Student: The target is a DUF5024 domain-containing protein from Paraprevotella, possibly a single domain of it: MKKLLFTLLFMTGFSLAGQSQNSIDRLVEKHSTTGESVFTSAIEREPASQKVIKVVKMLKSKHMNASPFIAAFENESRHANSKLTHSKDKTTLVLTTESKDNVRIYMLKYDPKSKIGIEVTIIVKPNK

The starting design is a 65-residue minibinder: PPKIYEVEVKQYNDDPDDSDDEIFRRRKGYASEILSFFGVPLKGVTIVFSKSGNNYTLHARIVLN

Backbone model:
């Protein structure tokens, strides 16, 4: 428990510390520490260098209101380095952002009728 | 080329009808789901599963050749 858990928590913290702090990231981080959701994270590394190749985070809740997340996606789409795409059936929002340090893909899946229940996925690919 | 994958699943559960075994199975499912973004199965590795009150955490480290 001690060494493996400690190492995993530090590695997760390192992945978060070097990243953009847009409003989507802040919402996911806020809810990842509450008891109302499931938060899953995964990190891919090269063994020799320990370099982070890709990070995926998923926040799921059957009870959370999607409206704040929808608003955050729309707000962030106003930045020049960002591109927002809607699925045809309006169940999925995809926001891609690009910076010098990484490419980030945010995906929100929600029920357009009830707007209760969400799945948010964040994919981070560091540049080099 | 070999890669290292580290996974963490955190979930709160206060449902008295859920057993610890059901909660553990559900968390393995979430771990497998996120690993699908890498094309990697959850297999043959040490899984650390812990519980503190109603907070359940699964950790796994996977090394592929």

How does it sit on the target?

Tutor: The complexes are modeled and the binding outcomes are predicted from them, so neither is a measurement. The binder's first strand pairs with a target strand, with backbone hydrogen bonds joining binder Ile4, Glu6, Glu8 and Lys10 to target Arg45, Ile43, Ser41 and Phe39, respectively. The binder's first helix lays Tyr30, Glu33, Ile34, Phe37 and Phe38 across the target's sheet.

Student: Binder Val9, in the first strand, rests against target Thr40. After Val9His, how well is this binder predicted to bind?

Tutor: Probably less well than before. The histidine hydrogen-bonds to target Thr40 and reaches Val38, while binder Ile34 loses touch with target Lys57. Valine's compact, branched shape favors strands, which may be worth more here than the added contacts.

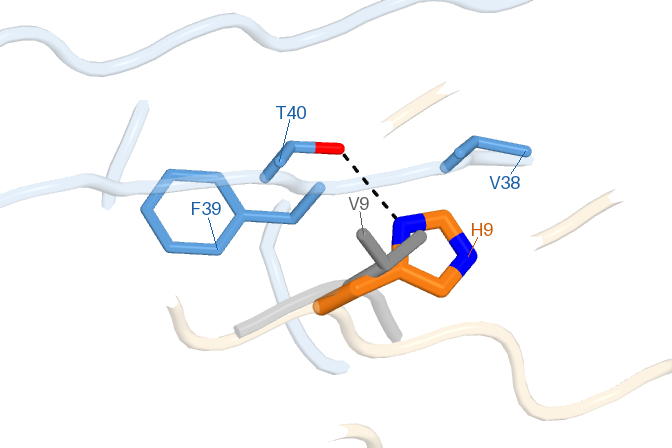
Val9His near target Val38, Phe39 and Thr40, with the old side chain gray, the new one orange and target residues blue. These views use one predicted model apiece and draw its polar contacts as dashes; the discussion ignores those that don't recur across predictions.

Student: Binder Ile34, on the helix, nestles among target Thr40, Ser41, Ala42, Val56, Lys57 and Met58. Suppose Ile34Arg were introduced. What would happen to binding?

Tutor: It is predicted to weaken greatly. The model cannot place this binder reliably, so there are no new contacts to describe. A long, charged side chain probably cannot fit where isoleucine lies snugly against the sheet.

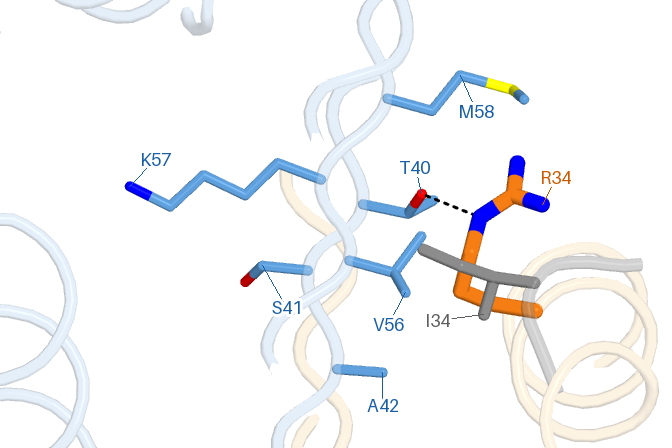
Ile34Arg with target Thr40, Ala42, Val56 and Met58.

Student: Binder Ile4 pairs its backbone with target Arg45 and leans on Pro47. Would you estimate that Ile4Met improves, impairs or maintains binding?

Tutor: It likely maintains it, by the prediction. Methionine keeps the backbone pairing and lies against Arg45 instead of Pro47, which binder Pro2 also leaves. A nonpolar residue of similar size seems acceptable, but with no gain, the start remains the working design.

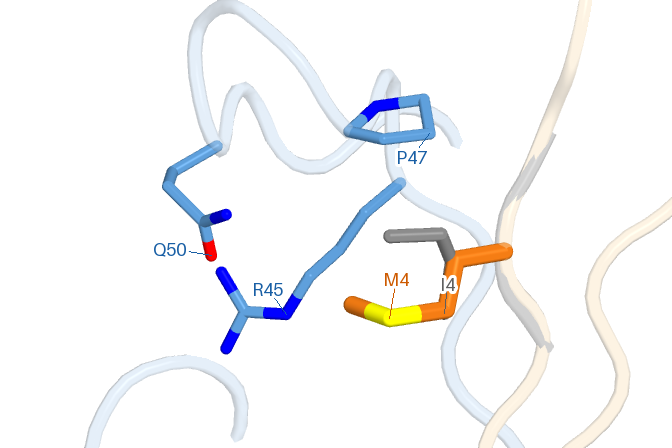
Ile4Met with target Arg45, Pro47 and Gln50.

Student: Back at binder Val9, against target Thr40, is predicted binding better after Val9Phe, or not?

Tutor: No, it's worse. The ring still meets Thr40, but contacts shift elsewhere: binder Phe37 gains target Met107, for example, while binder Pro2 and Ile34 lose target Pro47 and Lys57. As with histidine, a ring may be too bulky to leave the binder seated as before.

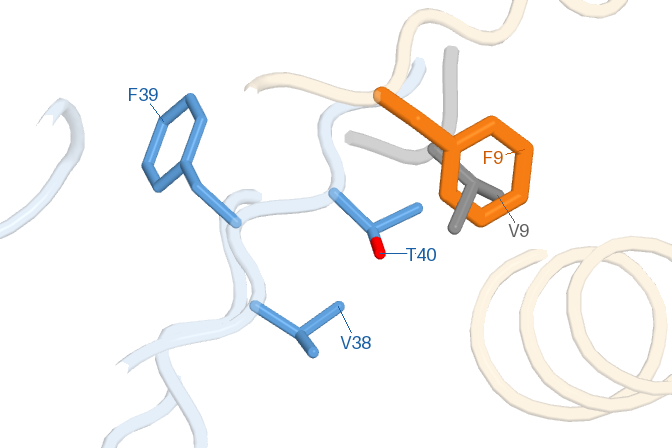
Val9Phe with target Val38, Phe39 and Thr40.

Student: Binder Phe38, on the helix, covers target Ala42, Glu44, Lys54 and Val56. Relative to the working design, would Phe38Ser be expected to raise or lower binding?

Tutor: Lower it, most likely, and by a lot. Serine only grazes Lys54 and reaches none of the others. The ring probably shields a nonpolar patch formed by alanine, valine and the carbon stems of the charged residues, and serine is too small and polar for that.

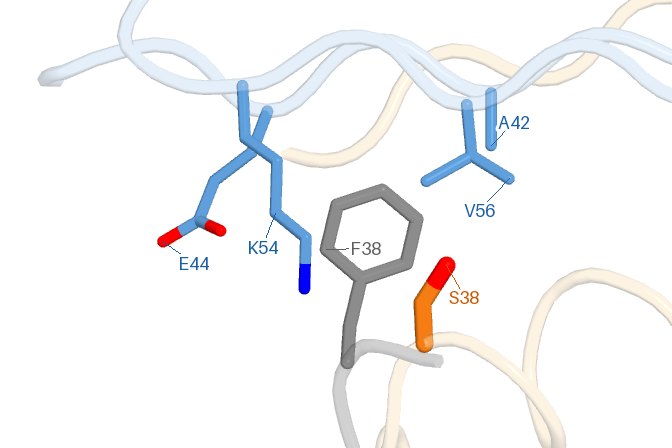
Phe38Ser with target Ala42, Glu44, Lys54 and Val56.

Student: Binder Val48, in the second strand, has no consistent contact with the target. After Val48Leu, how well is the binder expected to bind?

Tutor: Probably about as well as before. Leucine reaches the target's Lys3, in a helix, but touching a flexible lysine may be worth little. Valine stays.

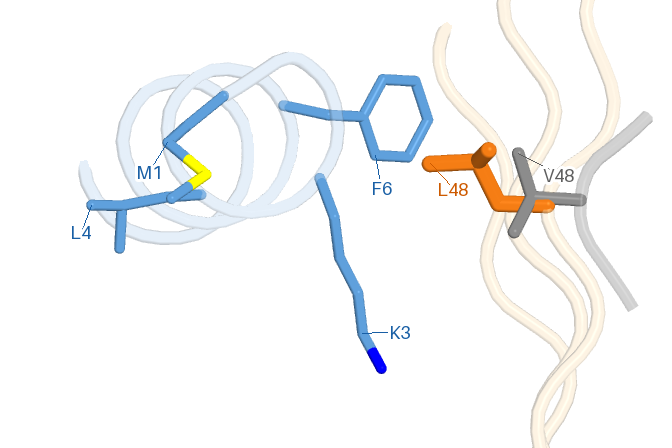
Val48Leu with target Met1, Lys3, Leu4 and Phe6.

Student: Binder Tyr12, in the first strand, lies against Gly35 in a target loop. Suppose the mutation is Tyr12Arg. What happens to predicted binding?

Tutor: It likely improves, and Arg12 joins the working design. Arginine lies against the same glycine, so the contacts don't explain the gain. Its positive charge might suit a loop that includes target Glu36, though no salt bridge appears.

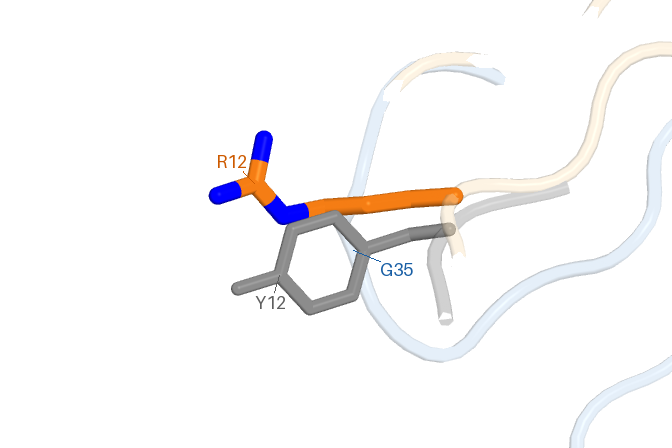
Tyr12Arg with target Gly35.

Student: In this working design, binder Glu6 pairs with the backbone of target Ile43 and touches Phe10 on a target helix. Does Glu6Val improve, impair or maintain predicted binding?

Tutor: It likely impairs it. Valine keeps both interactions, and the only loss is between binder Pro2 and target Pro47. That hardly explains the result, since Ile4Met loses the same contact without harm.

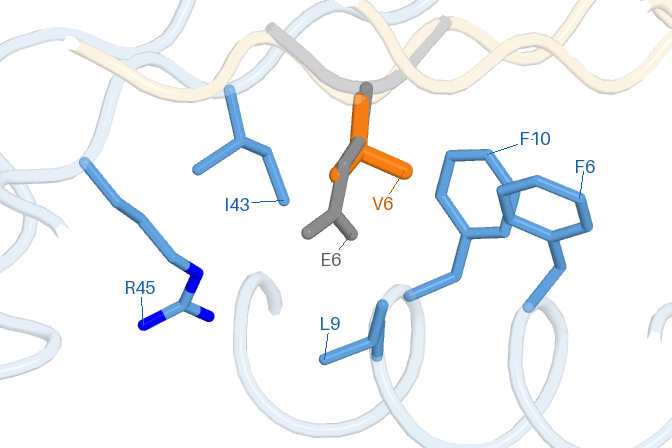
Glu6Val with target Phe6, Leu9, Phe10, Ile43 and Arg45.

Student: Binder Tyr30, on the helix, rests on target Val38. Is binding predicted to be better after Tyr30Trp?

Tutor: No, it comes out worse. Tryptophan also rests on Val38, so the contacts give no clear cause. The larger ring finds no additional partner and may simply fit less comfortably.

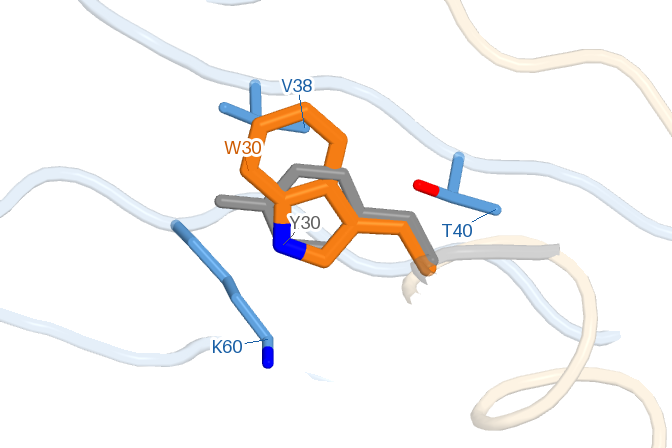
Tyr30Trp with target Val38, Thr40 and Lys60.

Student: Binder Glu8 pairs with target Ser41 and touches Phe10. Would you expect Glu8Gly to raise or lower binding relative to the working design?

Tutor: Neither; predicted binding is about unchanged, and Glu8 stays. Glycine keeps the backbone bond and gives up target Phe10, which binder His59 now touches. Binder Phe37 also loses target Met58. The backbone seems to matter more here than the side chain.

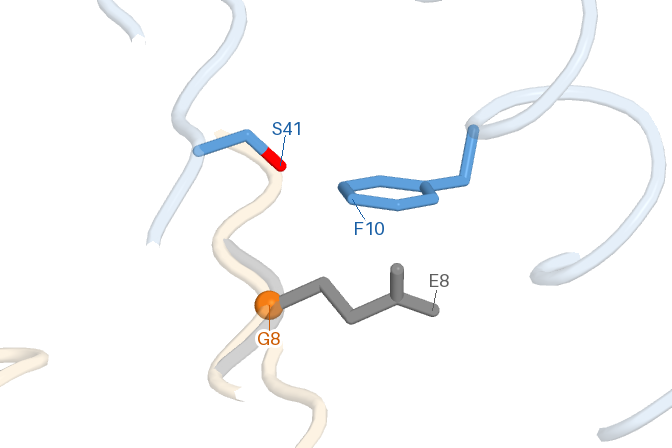
Glu8Gly with target Phe10 and Ser41.

Student: Take binder Ile4 again, paired with target Arg45 and leaning on Pro47. How well does the binder do after Ile4Lys?

Tutor: It is predicted to bind far less well. The backbone bond survives, but neither the lysine nor binder Pro2 touches Pro47, and binder Arg12 leaves target Gly35. Lost nonpolar contact probably hurts, and a positive charge near target Arg45 may add to the cost.

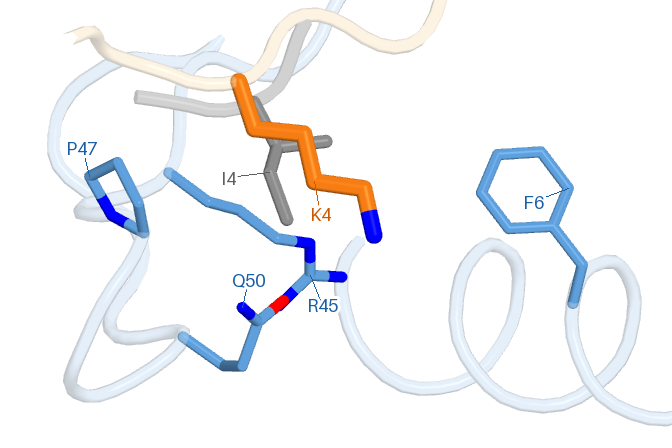
Ile4Lys with target Phe6, Arg45, Pro47 and Gln50.

Student: Binder Asn55, in the third strand, makes no lasting contact with the target. Suppose this trial introduces Asn55Leu. What would happen to binding?

Tutor: It is predicted to improve, so Leu55 is carried forward with Arg12. Leucine only brushes target Thr33, but binder Arg12 trades its contact with target Gly35 for a hydrogen bond to the Thr33 backbone. The benefit may be indirect, through the positioning of the arginine.

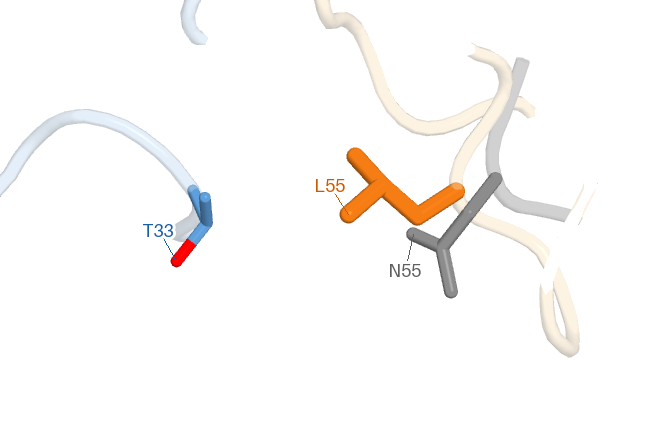
Asn55Leu with target Thr33.

Student: With binder Ile4 still beside target Arg45 and Pro47, estimate whether Ile4Trp improves, impairs or maintains binding.

Tutor: It likely impairs it, according to the model. Tryptophan keeps the backbone bond and touches both residues, while binder Pro2 loses Pro47. Taken with methionine and lysine, this suggests a preference for a nonpolar side chain of moderate size.

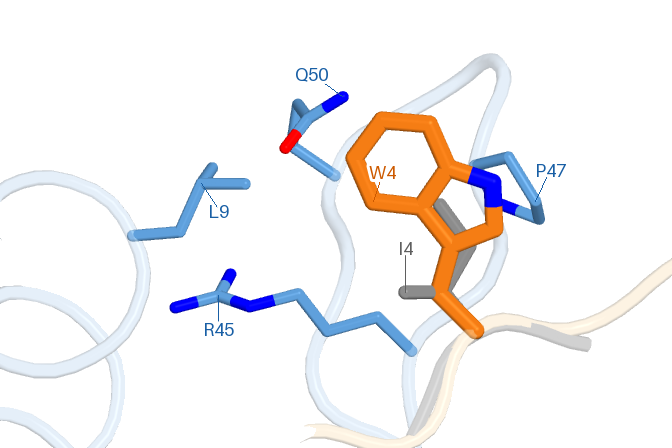
Ile4Trp with target Leu9, Arg45, Pro47 and Gln50.

Student: Binder Tyr5, in the first strand, lies along target Glu44 and hydrogen-bonds to it. Is computed binding better after Tyr5Phe, or not?

Tutor: Not better, but about the same, so tyrosine stays. The ring still lies along Glu44 without the hydrogen bond, and binder Lys3 slips off target Ile53. The hydroxyl apparently contributes little.

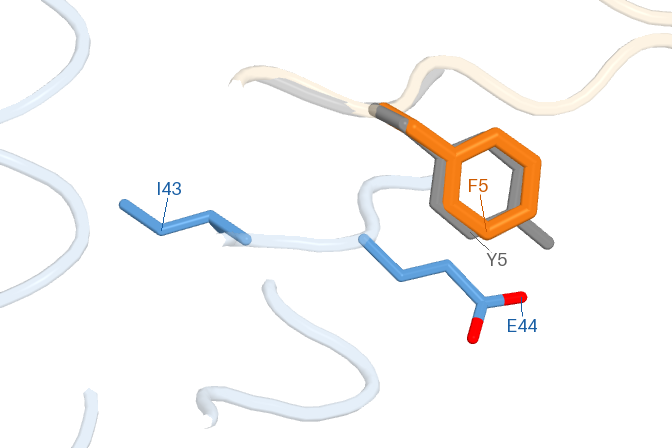
Tyr5Phe with target Ile43 and Glu44.

Student: Binder Lys3, early in the first strand, touches target Ile53. Relative to the working design, would Lys3Arg be expected to raise or lower binding?

Tutor: Raise it, most likely, and Arg3 is kept. Arginine leaves Ile53 to lie against target Glu44 and form a salt bridge with it. Lysine makes that bridge in some other variants, so the advantage may be that arginine's broad guanidinium group holds the carboxylate more steadily.

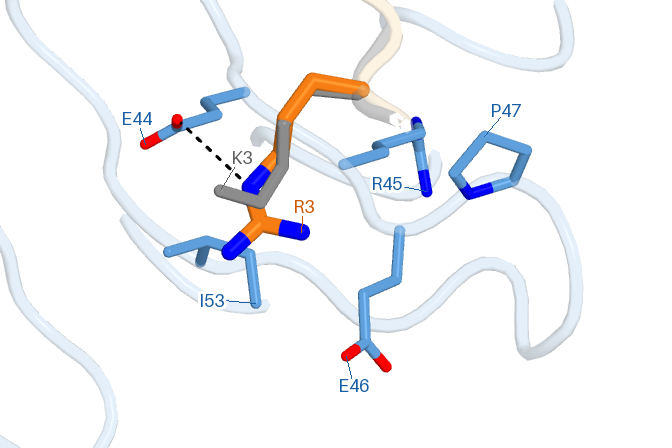
Lys3Arg with target Glu44, Arg45, Glu46, Pro47 and Ile53.

Student: Binder Glu8 still pairs with target Ser41 and touches Phe10. After Glu8Phe, how well is the binder predicted to bind?

Tutor: Probably about as well as before, and the mutation is not kept. The backbone bond remains, but the new ring does not settle against Phe10. As with glycine, the side chain here seems to count for little.

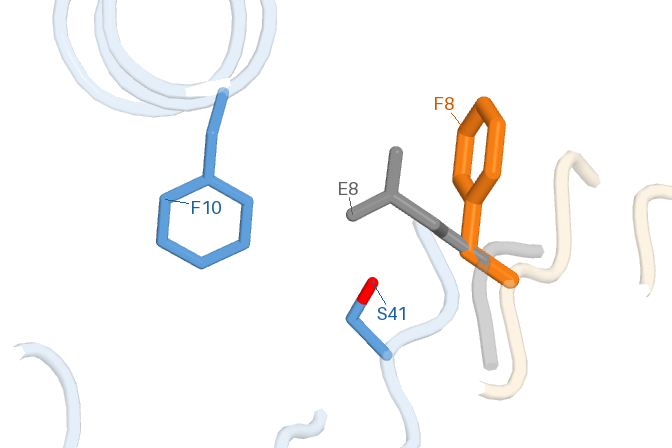
Glu8Phe with target Phe10 and Ser41.

Student: Binder Phe38 still covers target Ala42, Glu44, Lys54 and Val56. Suppose Phe38Asp were introduced. What would happen to binding?

Tutor: It is expected to weaken sharply. Aspartate forms a salt bridge with Lys54, but sits near the negative Glu44 and loses the ring's packing. Along the helix, binder Glu33 and Ile34 lose contacts, and Phe37 loses its backbone hydrogen bond to target Lys54. Since serine also does badly, the missing nonpolar bulk is probably the main cause.

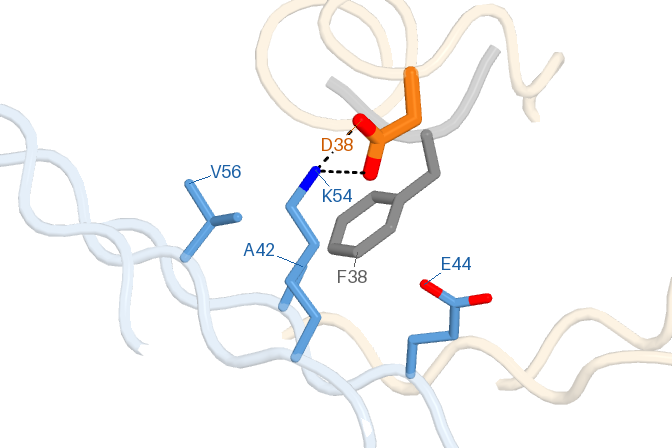
Phe38Asp with target Ala42, Glu44, Lys54 and Val56.

Student: Which design ranks best overall?

Tutor: The one with Lys3Arg + Tyr12Arg + Asn55Leu, which is predicted to bind far better than the start and has a confidently modeled interface. Its sequence is: PPRIYEVEVKQRNDDPDDSDDEIFRRRKGYASEILSFFGVPLKGVTIVFSKSGNLYTLHARIVLN

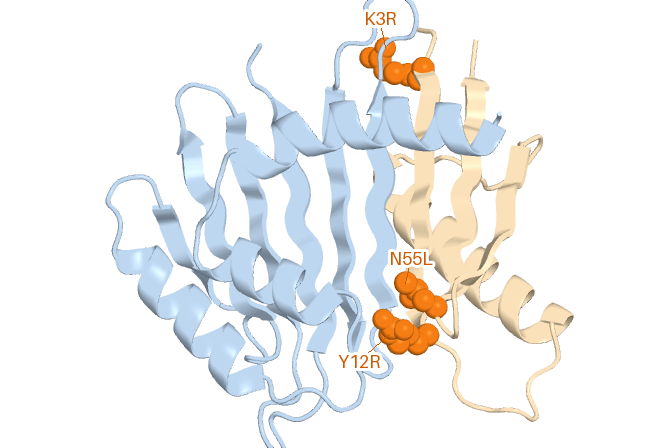
The whole final complex, with the target pale blue, the binder pale orange and the side chains that differ from the start as orange spheres.

Student: So what does this target want from a binder?

Tutor: The predictions favor a strand paired with the target's backbone from Phe39 to Arg45, beside a helix that sets large nonpolar side chains on the sheet. Binder Ile34 and Phe38 appear central, since the polar or charged replacements tried there are very costly, even one that makes a salt bridge. Binder Phe37 also packs broadly, though no trial tests it.

Along the binder's strand, they favor a medium-sized nonpolar residue at position 4, glutamate over valine at 6, and compact valine at 9. Position 5 accepts tyrosine or phenylalanine, and position 8 tolerates very different side chains. Arginine is favored toward both ends, at 3 for target Glu44 and at 12 for the loop around target Thr33, with leucine at binder position 55 nearby.

Besides polar residues at 34 and 38, the predictions argue most strongly against lysine at 4. They also disfavor bulkier ring side chains at 4, 9 and 30, even when these touch more of the target.